Antibody substitutions at the surface of a RelE/StbE toxin

The target is the mRNA interferase RelE/StbE from Pseudomonadota, a member of a family of bacterial toxins that cleave mRNA. The site spans a strand near its N-terminus and the neighboring helices.

Target sequence: MKTYELKFRKNALKEWNRLDATVRRQLSRKLMERLVEPRVESARLSDMPGCYKIKLVASGYRLIYQVIDGELVVLVIAIGKREADAAYRKAHIRLK

Starting antibody Fv: VH: EVQLQQSGTVLARPGTSVKMSCKASGYTFTNYYIHWVKQRPGQGLEWIGSIKIKNGNTNYKQKFKGKAKLTAVTSASTAYMEVNSLTNEDSAVYYCTRSEHSSHLEYWGQGTLVTVSA VL: DIQMTQTTSSLSASLGDRVTIGCRASQDIIIYLNWYQQKPDGAVRLLIYYARLLESGVPSRFSGSGSGTHFSLTISNLEQEDIGTYFCHQTYDKEFTFGSGTKLEIK

Structure prediction before any mutation:
Amino acid sequence: MKTYELKFRKNALKEWNRLDATVRRQLSRKLMERLVEPRVESARLSDMPGCYKIKLVASGYRLIYQVIDGELVVLVIAIGKREADAAYRKAHIRLK
Amino acid sequence: EVQLQQSGTVLARPGTSVKMSCKASGYTFTNYYIHWVKQRPGQGLEWIGSIKIKNGNTNYKQKFKGKAKLTAVTSASTAYMEVNSLTNEDSAVYYCTRSEHSSHLEYWGQGTLVTVSA
Amino acid sequence: DIQMTQTTSSLSASLGDRVTIGCRASQDIIIYLNWYQQKPDGAVRLLIYYARLLESGVPSRFSGSGSGTHFSLTISNLEQEDIGTYFCHQTYDKEFTFGSGTKLEIK
Repeated sequence: MKTYELKFRKNALKEWNRLDATVRRQLSRKLMERLVEPRVESARLSDMPGCYKIKLVASGYRLIYQVIDGELVVLVIAIGKREADAAYRKAHIRLK
Repeated sequence: EVQLQQSGTVLARPGTSVKMSCKASGYTFTNYYIHWVKQRPGQGLEWIGSIKIKNGNTNYKQKFKGKAKLTAVTSASTAYMEVNSLTNEDSAVYYCTRSEHSSHLEYWGQGTLVTVSA
Repeated sequence: DIQMTQTTSSLSASLGDRVTIGCRASQDIIIYLNWYQQKPDGAVRLLIYYARLLESGVPSRFSGSGSGTHFSLTISNLEQEDIGTYFCHQTYDKEFTFGSGTKLEIK
């Protein structure tokens, strides 16, 4: 079973560092699961090829990552709250 | 079977240099990083640096810049580390170890003992 | 420079025991934490990577937990072969650092 390498875009890492510890723990757990099985169909973003989301329902946070199969990488693109699709908008801009 | 076979024990005098080798087998050498790790007697592990075999790019811990030099010969599937200006602080076991990314260290060589004495 | 602290330098336990070895990072390292075993003869092997993922060929009695700054390695049902020193290792930063190690002895 292949395990993907976890990488963060610079902006996404800044967003990670601003999160409180509880949110970081919750996202960390889900990221570890995605490193083993990164393509979760129910989490796929249809207008951003190769990208997926992690949602934290209680806190309202979203994390968007890109799967890069040729290099076996899960790349975290953006993290934000669901208001005004903050994470989605950030990811869309950063992938251009 | 993946193996990293390291060169034998070195007895060296202060002020000299030593070049040790790490011969890889059982995998595609160019697809990986080789890292070097120092362990002084009775002490913990200290990362020295790494080389990305595919392109020769190196990364060093700051204290080892200018002290250690990492190279590789891909046709021989062998990585090298040269440590210059030896002092008794350089007396240690030196490990080579492999990673697929610049990350966790999957396979380790048996270590090379270097003893520096006047 | 990210410091990795293992406050317990040595520990003695009996066969069949469950032991937990802790590791603390001086800053958030997400899940970029690995565990290694060094046998008395000097041989080193990877046990756990990304804080919790078990390396192939490592017995399932080894497990990792934690994220951020606090991590632990748990060994259940200790066996004679588990004698050695255990190191945590961060790969968050370009300059990797190891904890000082925890020596495990079995009575």

H: and L: mark the antibody's heavy and light chains, and unprefixed residues belong to the target. Numbering is sequential along each chain. All structures and binding effects here are computed estimates, which experiments would have to confirm.

At the start, L:Tyr32 and L:Tyr50 hydrogen-bond to the backbone of strand residue Leu6, and framework L:Tyr49 to Thr3. L:Tyr50 and CDR-H3 meet Glu5. L:Ile30, L:Ile31, L:Leu53 and L:Tyr92 cover a largely nonpolar surface that includes Phe8, Leu13, Trp16 and Met32, while L:Asp28 pairs with Arg24. Each design modifies the running best, and its substitutions carry forward only if it improves on it.

In silico, the H:S103R, L:Y49S, L:Y50F variant's affinity declines sharply relative to the starting design. The original side chains hydrogen-bond to Glu5, Thr3 and the Leu6 backbone. The variant has no reliable pose, so disruption of these bonds is only a plausible explanation.

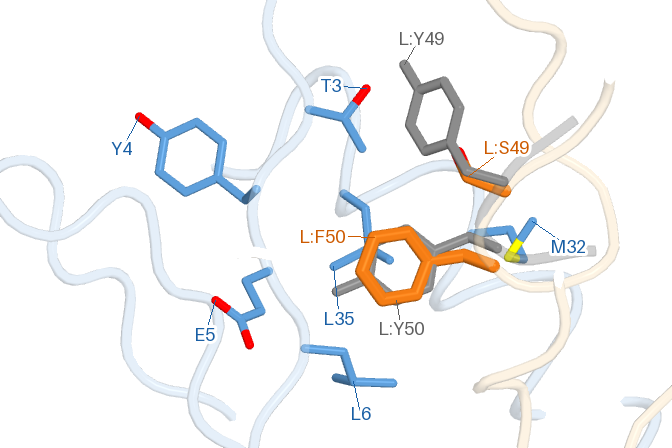
L:Y50F and L:Y49S near Thr3, Glu5 and Leu6, with old side chains gray, new ones orange and target residues blue. These views use one predicted model apiece and draw its polar contacts as dashes; a bond that most other predictions lack is treated as absent in the text.

The H:E100L, H:H101N, L:Y92F change is predicted to help binding, making a new running best. In CDR-H3, H:Leu100 still grazes Leu72 and H:Asn101 still rests on Glu5, while in CDR-L3, L:Phe92 keeps the contact with Leu13. H:Ser103 and L:Tyr50 lose their hydrogen bonds to Glu5, so the contacts do not explain the gain. Removing a negative charge near the acidic Glu5 and Glu71 may contribute.

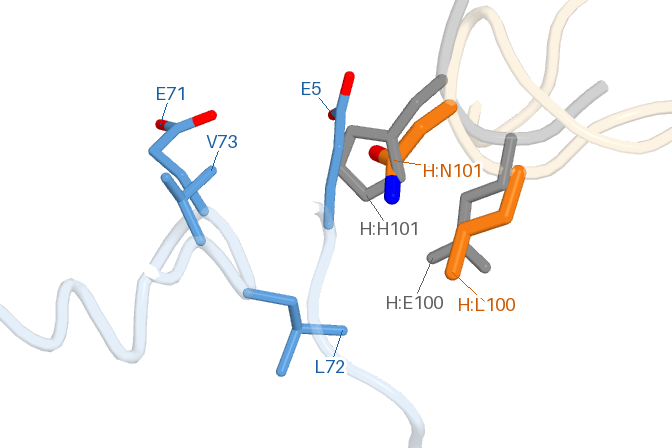
H:H101N and H:E100L beside Glu5, Glu71 and Leu72.

Variant L:Y32W, L:Y49W, L:R52E gives a large predicted affinity loss. No dependable pose emerges. Glutamate could relieve the repulsion between L:Arg52 and Arg29, but the bulky tryptophans may fit poorly where the tyrosines bond to Leu6 and Thr3.

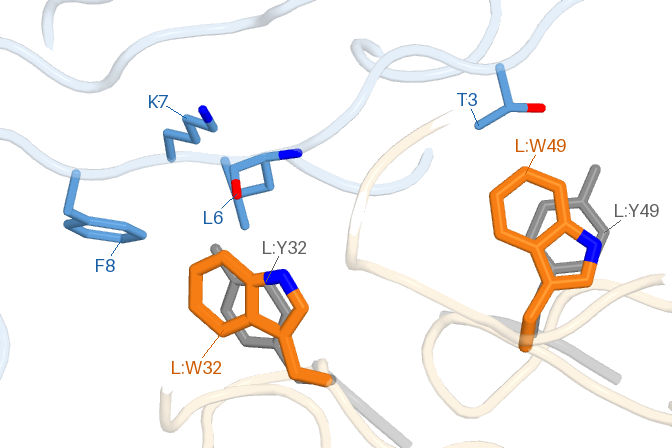
L:Y32W and L:Y49W near Thr3, Leu6 and Phe8.

As a result of L:Y49D, L:Y50T and L:R52D, much computed affinity is lost. The binding geometry is uncertain. These short, polar side chains in and beside CDR-L2 probably cannot replace the tyrosine rings lying against Thr3, Leu6 and Leu35.

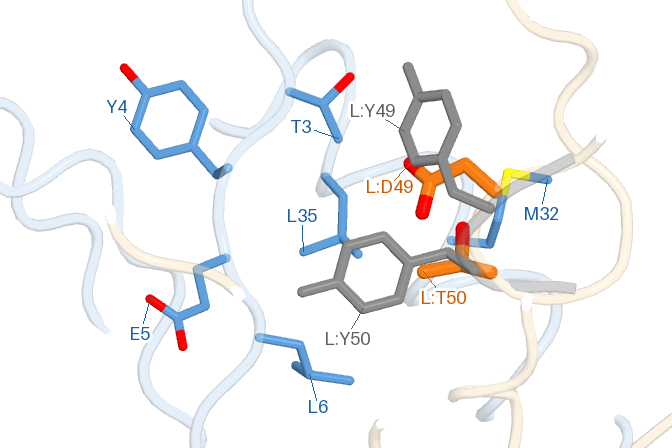
L:Y50T and L:Y49D, overlaid on the earlier pose, near Thr3, Leu6 and Leu35.

The predicted outcome of L:I30F, L:Y32G and L:Y50L is a large loss of binding. The model cannot place this variant with confidence. Both tyrosines that bond to the Leu6 backbone are gone, and a larger residue replaces the CDR-L1 isoleucine against Phe8 and Trp16. Any of these could matter.

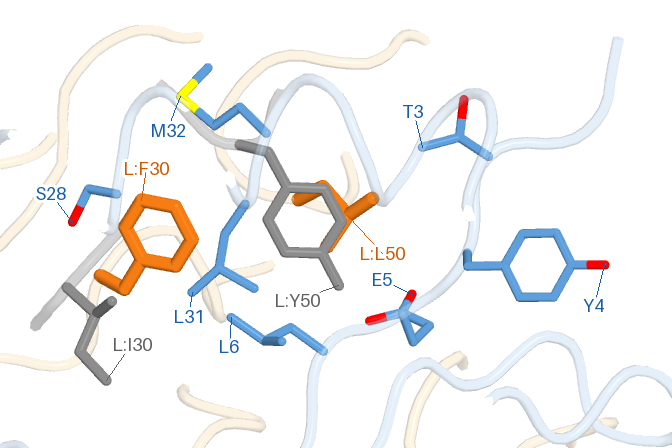
L:Y50L and L:I30F near Leu6, Leu31 and Met32.

With H:L100M, L:L53F and L:F92D, the binder is expected to bind far less strongly. Again the pose is unresolved. Aspartate would put a charge where L:Phe92 meets nonpolar Leu13, and a ring might crowd Met32 and Val36 where L:Leu53 sits. H:Leu100 has little contact to lose.

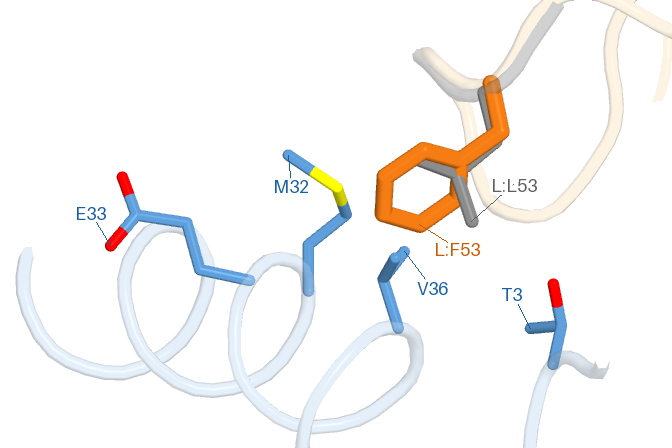
L:L53F, overlaid on the earlier pose, beside Met32 and Val36.

In silico, affinity of the L:Y32H, L:Y50F, L:R52H variant falls far below the running best. L:His32 preserves the bond to the Leu6 backbone, L:His52 still lies on Met32, and H:Leu100 settles onto Leu72. L:Phe50, lacking a hydroxyl, loses both its hydrogen bond and its packing with Leu6. That is the likeliest cause, although it is not tested alone.

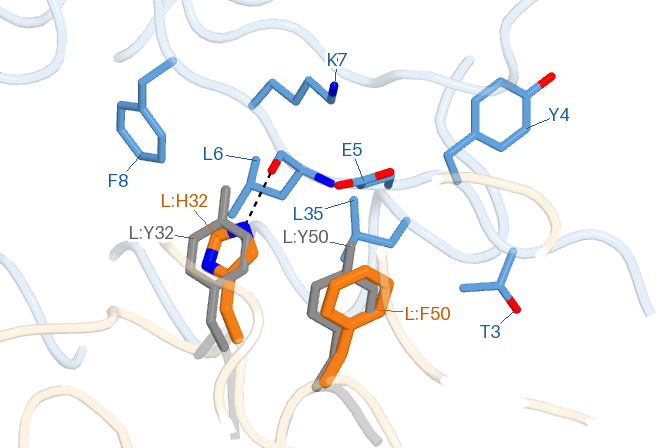
L:Y50F and L:Y32H near Glu5, Leu6 and Leu35.

The H:L100M, L:I30F, L:Y32P change greatly hurts predicted binding. It yields no trustworthy pose. Proline cannot donate the hydrogen bond that L:Tyr32 makes to Leu6 and may distort CDR-L1, while phenylalanine may be too large beside Phe8 and Trp16.

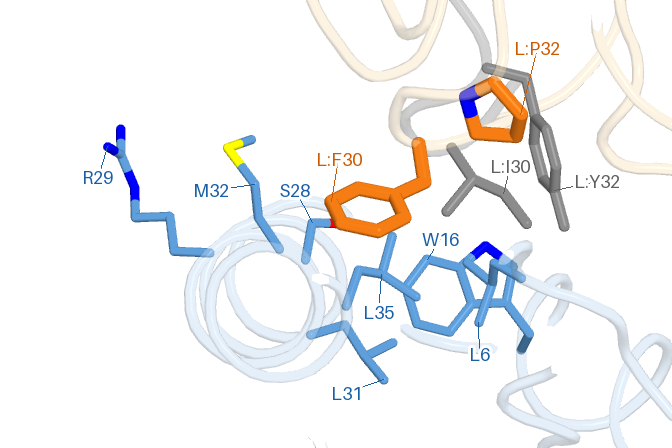
L:I30F and L:Y32P near Leu6, Trp16 and Ser28.

Variant H:S102K, L:R52A gives a predicted affinity gain and becomes the running best. L:Ala52 keeps the contact with Met32 without placing a positive charge beside Arg29, so relief of repulsion is a reasonable inference. H:Lys102, like the serine before it, only brushes Glu5, though its charge may suit that acidic neighborhood.

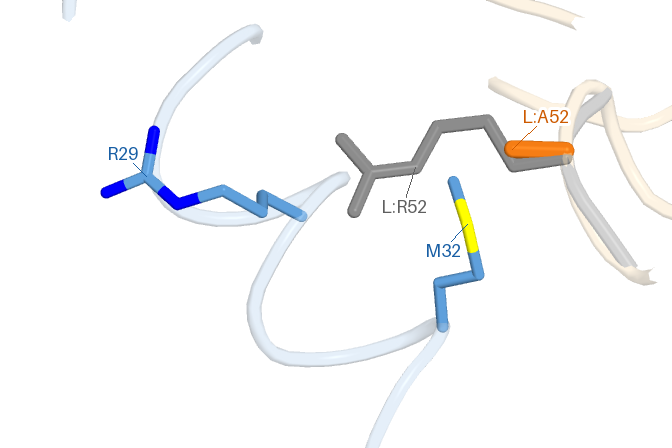
L:R52A beside Arg29 and Met32.

As a result of L:I31L, L:Y49V and L:L53Y, computed affinity is neither clearly gained nor lost. L:Leu31 trades Leu6 for the target's Leu31, and L:Val49 gives up the hydrogen bond and most of the contact with Thr3. L:Tyr53 reaches Thr3 and bonds to the Met32 backbone, which may compensate. The running best stands.

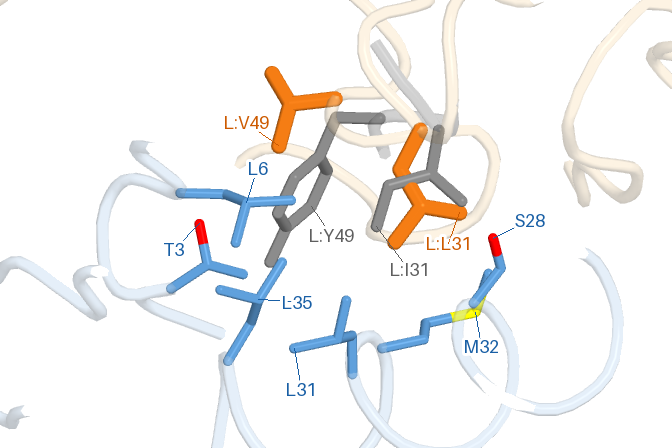
L:I31L and L:Y49V near Thr3, Leu6, Leu31 and Met32.

The modelled outcome of L:D28V, L:Y50P and L:F92I is a steep loss of binding. No pose is convincing. Valine cannot reproduce the bonds from L:Asp28 to Arg24 and Trp16, proline cannot reach the strand as L:Tyr50 does, and isoleucine changes the shape offered to Leu13.

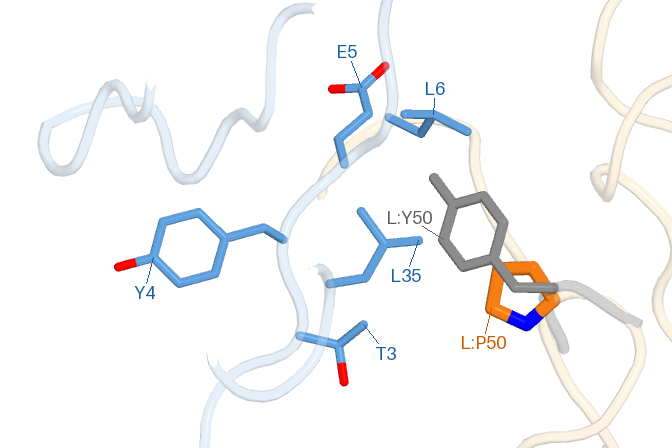
L:Y50P, overlaid on the earlier pose, near Thr3, Leu6 and Leu35.

With H:K54R, L:I30V and L:A52E, the binder is expected to bind much less strongly. Position H:54 makes no lasting contact before or after, L:Val30 still meets Phe8 and Trp16, and L:Glu52 gains a salt bridge to Arg29. L:Asp28 loses its hydrogen bond to Trp16, but the contacts hardly explain so large a drop.

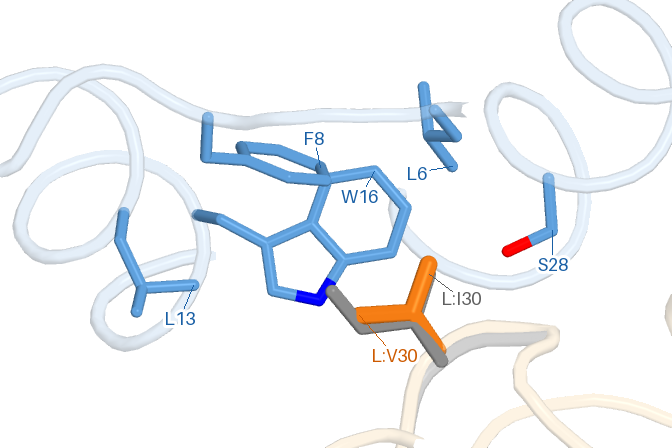
L:I30V beside Phe8 and Trp16.

In silico, the H:N101K, L:D28Y, L:Y49T variant's affinity declines. H:Lys101 gains a salt bridge and a hydrogen bond with Glu71. However, L:Tyr28 merely lies against Trp16 and Arg24, where aspartate made polar bonds, and L:Thr49 loses touch with Thr3. These losses seem to outweigh the new pairing.

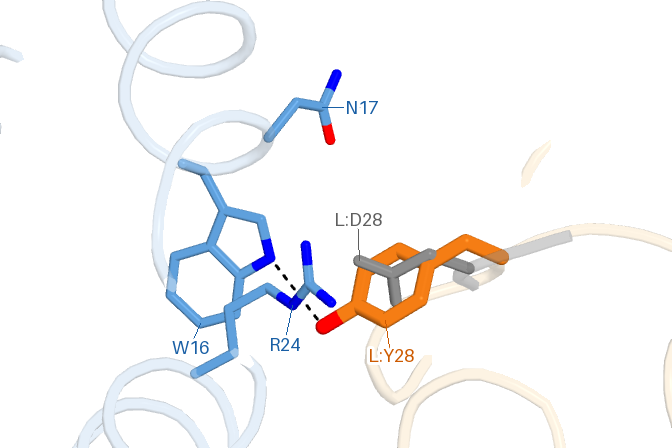
L:D28Y beside Trp16 and Arg24.

The L:D28E, L:Y32D, L:Y49I change is predicted to hurt binding. L:Glu28 preserves the bonds to Trp16 and Arg24. L:Asp32 loses the hydrogen bond and most contact with Leu6, and L:Ile49 touches Thr3 without bonding to it. L:Tyr50 gains a bond to the Tyr4 backbone but stops packing against Leu6. A looser hold on this strand may be responsible.

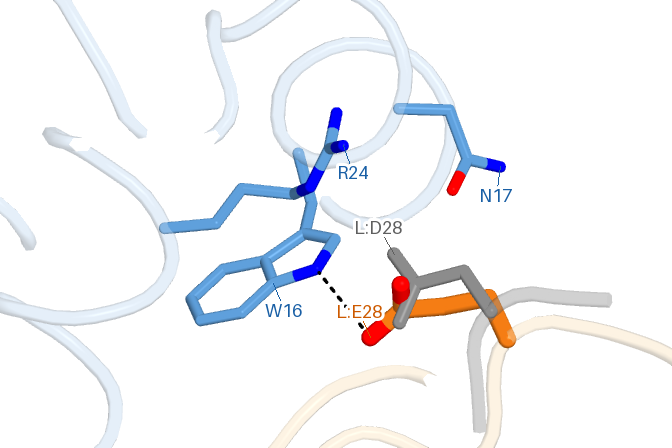
L:D28E beside Trp16 and Arg24.

Variant H:K102R, L:I30V, L:Y32S gives a predicted affinity gain and becomes the running best. L:Ser32 gives up the tyrosine's bond to Leu6, and L:Ile31 also leaves that residue, but L:Val30 now reaches it. H:Arg102 bonds to Glu5 through its own backbone, H:Lys52 pairs with Glu71, and H:Leu100 sits against Lys2 and Leu72. Closer heavy-chain engagement may explain the gain, though no single substitution can be credited.

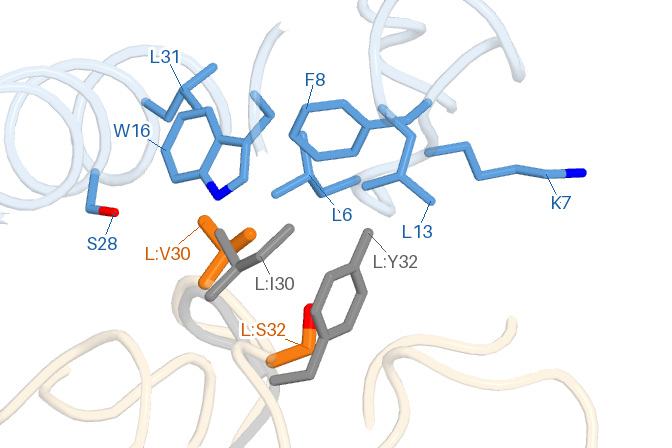
L:I30V and L:Y32S near Leu6, Phe8 and Trp16.

As a result of H:R102Y, L:I31V and L:Y50F, computed affinity is lost. H:Tyr102 retains the backbone-mediated bond to Glu5, and L:Val31 retains Ser28 and Met32. L:Phe50 loses the bonds to the Tyr4 and Leu6 backbone, and neighboring L:Tyr49 loses its bond to Thr3. The missing hydroxyl is again a suspect, along with the charge removed from H:102.

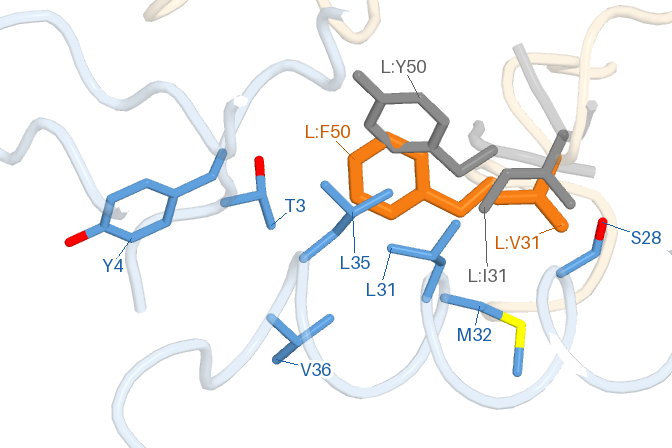
L:Y50F and L:I31V near Thr3, Tyr4, Ser28 and Met32.

The predicted outcome of L:Y49T, L:Y50E and L:A52V is a loss of binding. L:Val52 stays on Met32, but L:Thr49 scarcely reaches Thr3, and L:Glu50 drops the backbone bonds while bringing a negative charge to Glu5. H:Arg102 gains a salt bridge to Glu5 yet approaches the like-charged Lys7, and H:Leu100 and H:Asn101 shed contacts. The tyrosine pair appears hard to replace.

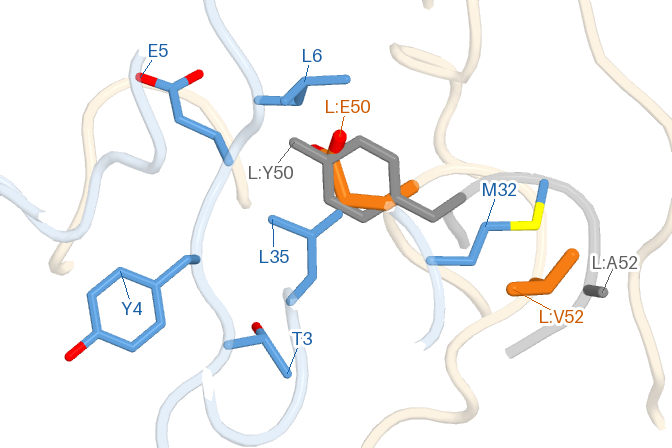
L:Y50E and L:A52V near Glu5, Leu6 and Met32.

With H:K54R, L:A52E and L:F96W, the binder is expected to bind about as strongly, so the running best stands. Positions H:54 and L:96 have no stable contact with the target before or after. L:Glu52 again pairs with Arg29 without evident benefit, perhaps because a salt bridge must repay the cost of shedding water.

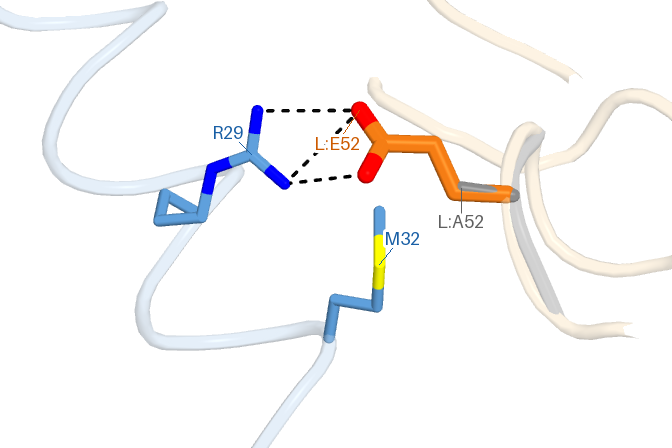
L:A52E beside Arg29 and Met32.

The best design overall carries H:E100L, H:H101N, H:S102R, L:I30V, L:Y32S, L:R52A and L:Y92F. It has a confidently modelled interface and is predicted to bind far better than the start.

Final sequence: VH: EVQLQQSGTVLARPGTSVKMSCKASGYTFTNYYIHWVKQRPGQGLEWIGSIKIKNGNTNYKQKFKGKAKLTAVTSASTAYMEVNSLTNEDSAVYYCTRSLNRSHLEYWGQGTLVTVSA VL: DIQMTQTTSSLSASLGDRVTIGCRASQDIVISLNWYQQKPDGAVRLLIYYAALLESGVPSRFSGSGSGTHFSLTISNLEQEDIGTYFCHQTFDKEFTFGSGTKLEIK

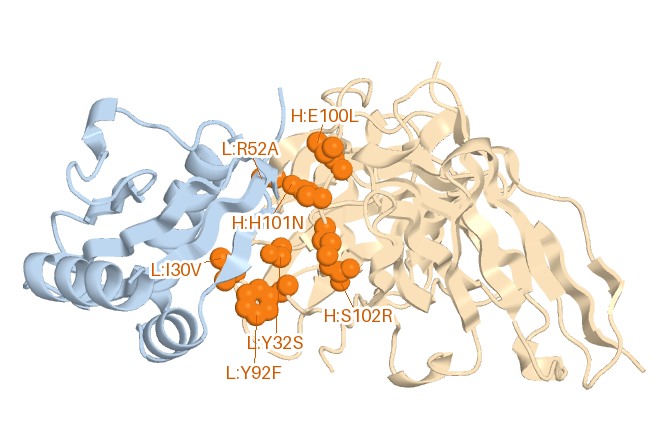
The final complex, with the target pale blue, the binder pale orange and side chains that differ from the start as orange spheres.

The predictions favor a binder that holds the target's N-terminal strand with hydrogen bonds and covers the adjacent helices with nonpolar side chains. Tyrosine at L:50 has the strongest support: its ring meets Thr3, Leu6 and Leu35, it bonds to the Tyr4 and Leu6 backbone, and every design replacing it fares worse, although always with other substitutions present. L:Tyr49 adds a bond to Thr3, whereas L:32 can be as small as serine.

The nonpolar surface suits modest aliphatic side chains at L:30, L:31 and L:53, and phenylalanine at L:92 against Phe8 and Leu13. Around it, the predictions favor an acid at L:28 for Arg24, lysine at H:52 for Glu71, and a small neutral residue at L:52. In CDR-H3 they favor leucine at H:100 against Lys2 and Leu72, asparagine at H:101 bonding to the Thr3 and Leu72 backbone, and arginine at H:102 near Glu5. They argue, less firmly, against a positive charge facing Arg29, acids near Glu5 or Leu13, prolines in the contacting light-chain loops, and added bulk at L:30 or L:32. An extra salt bridge is no guarantee of stronger predicted binding.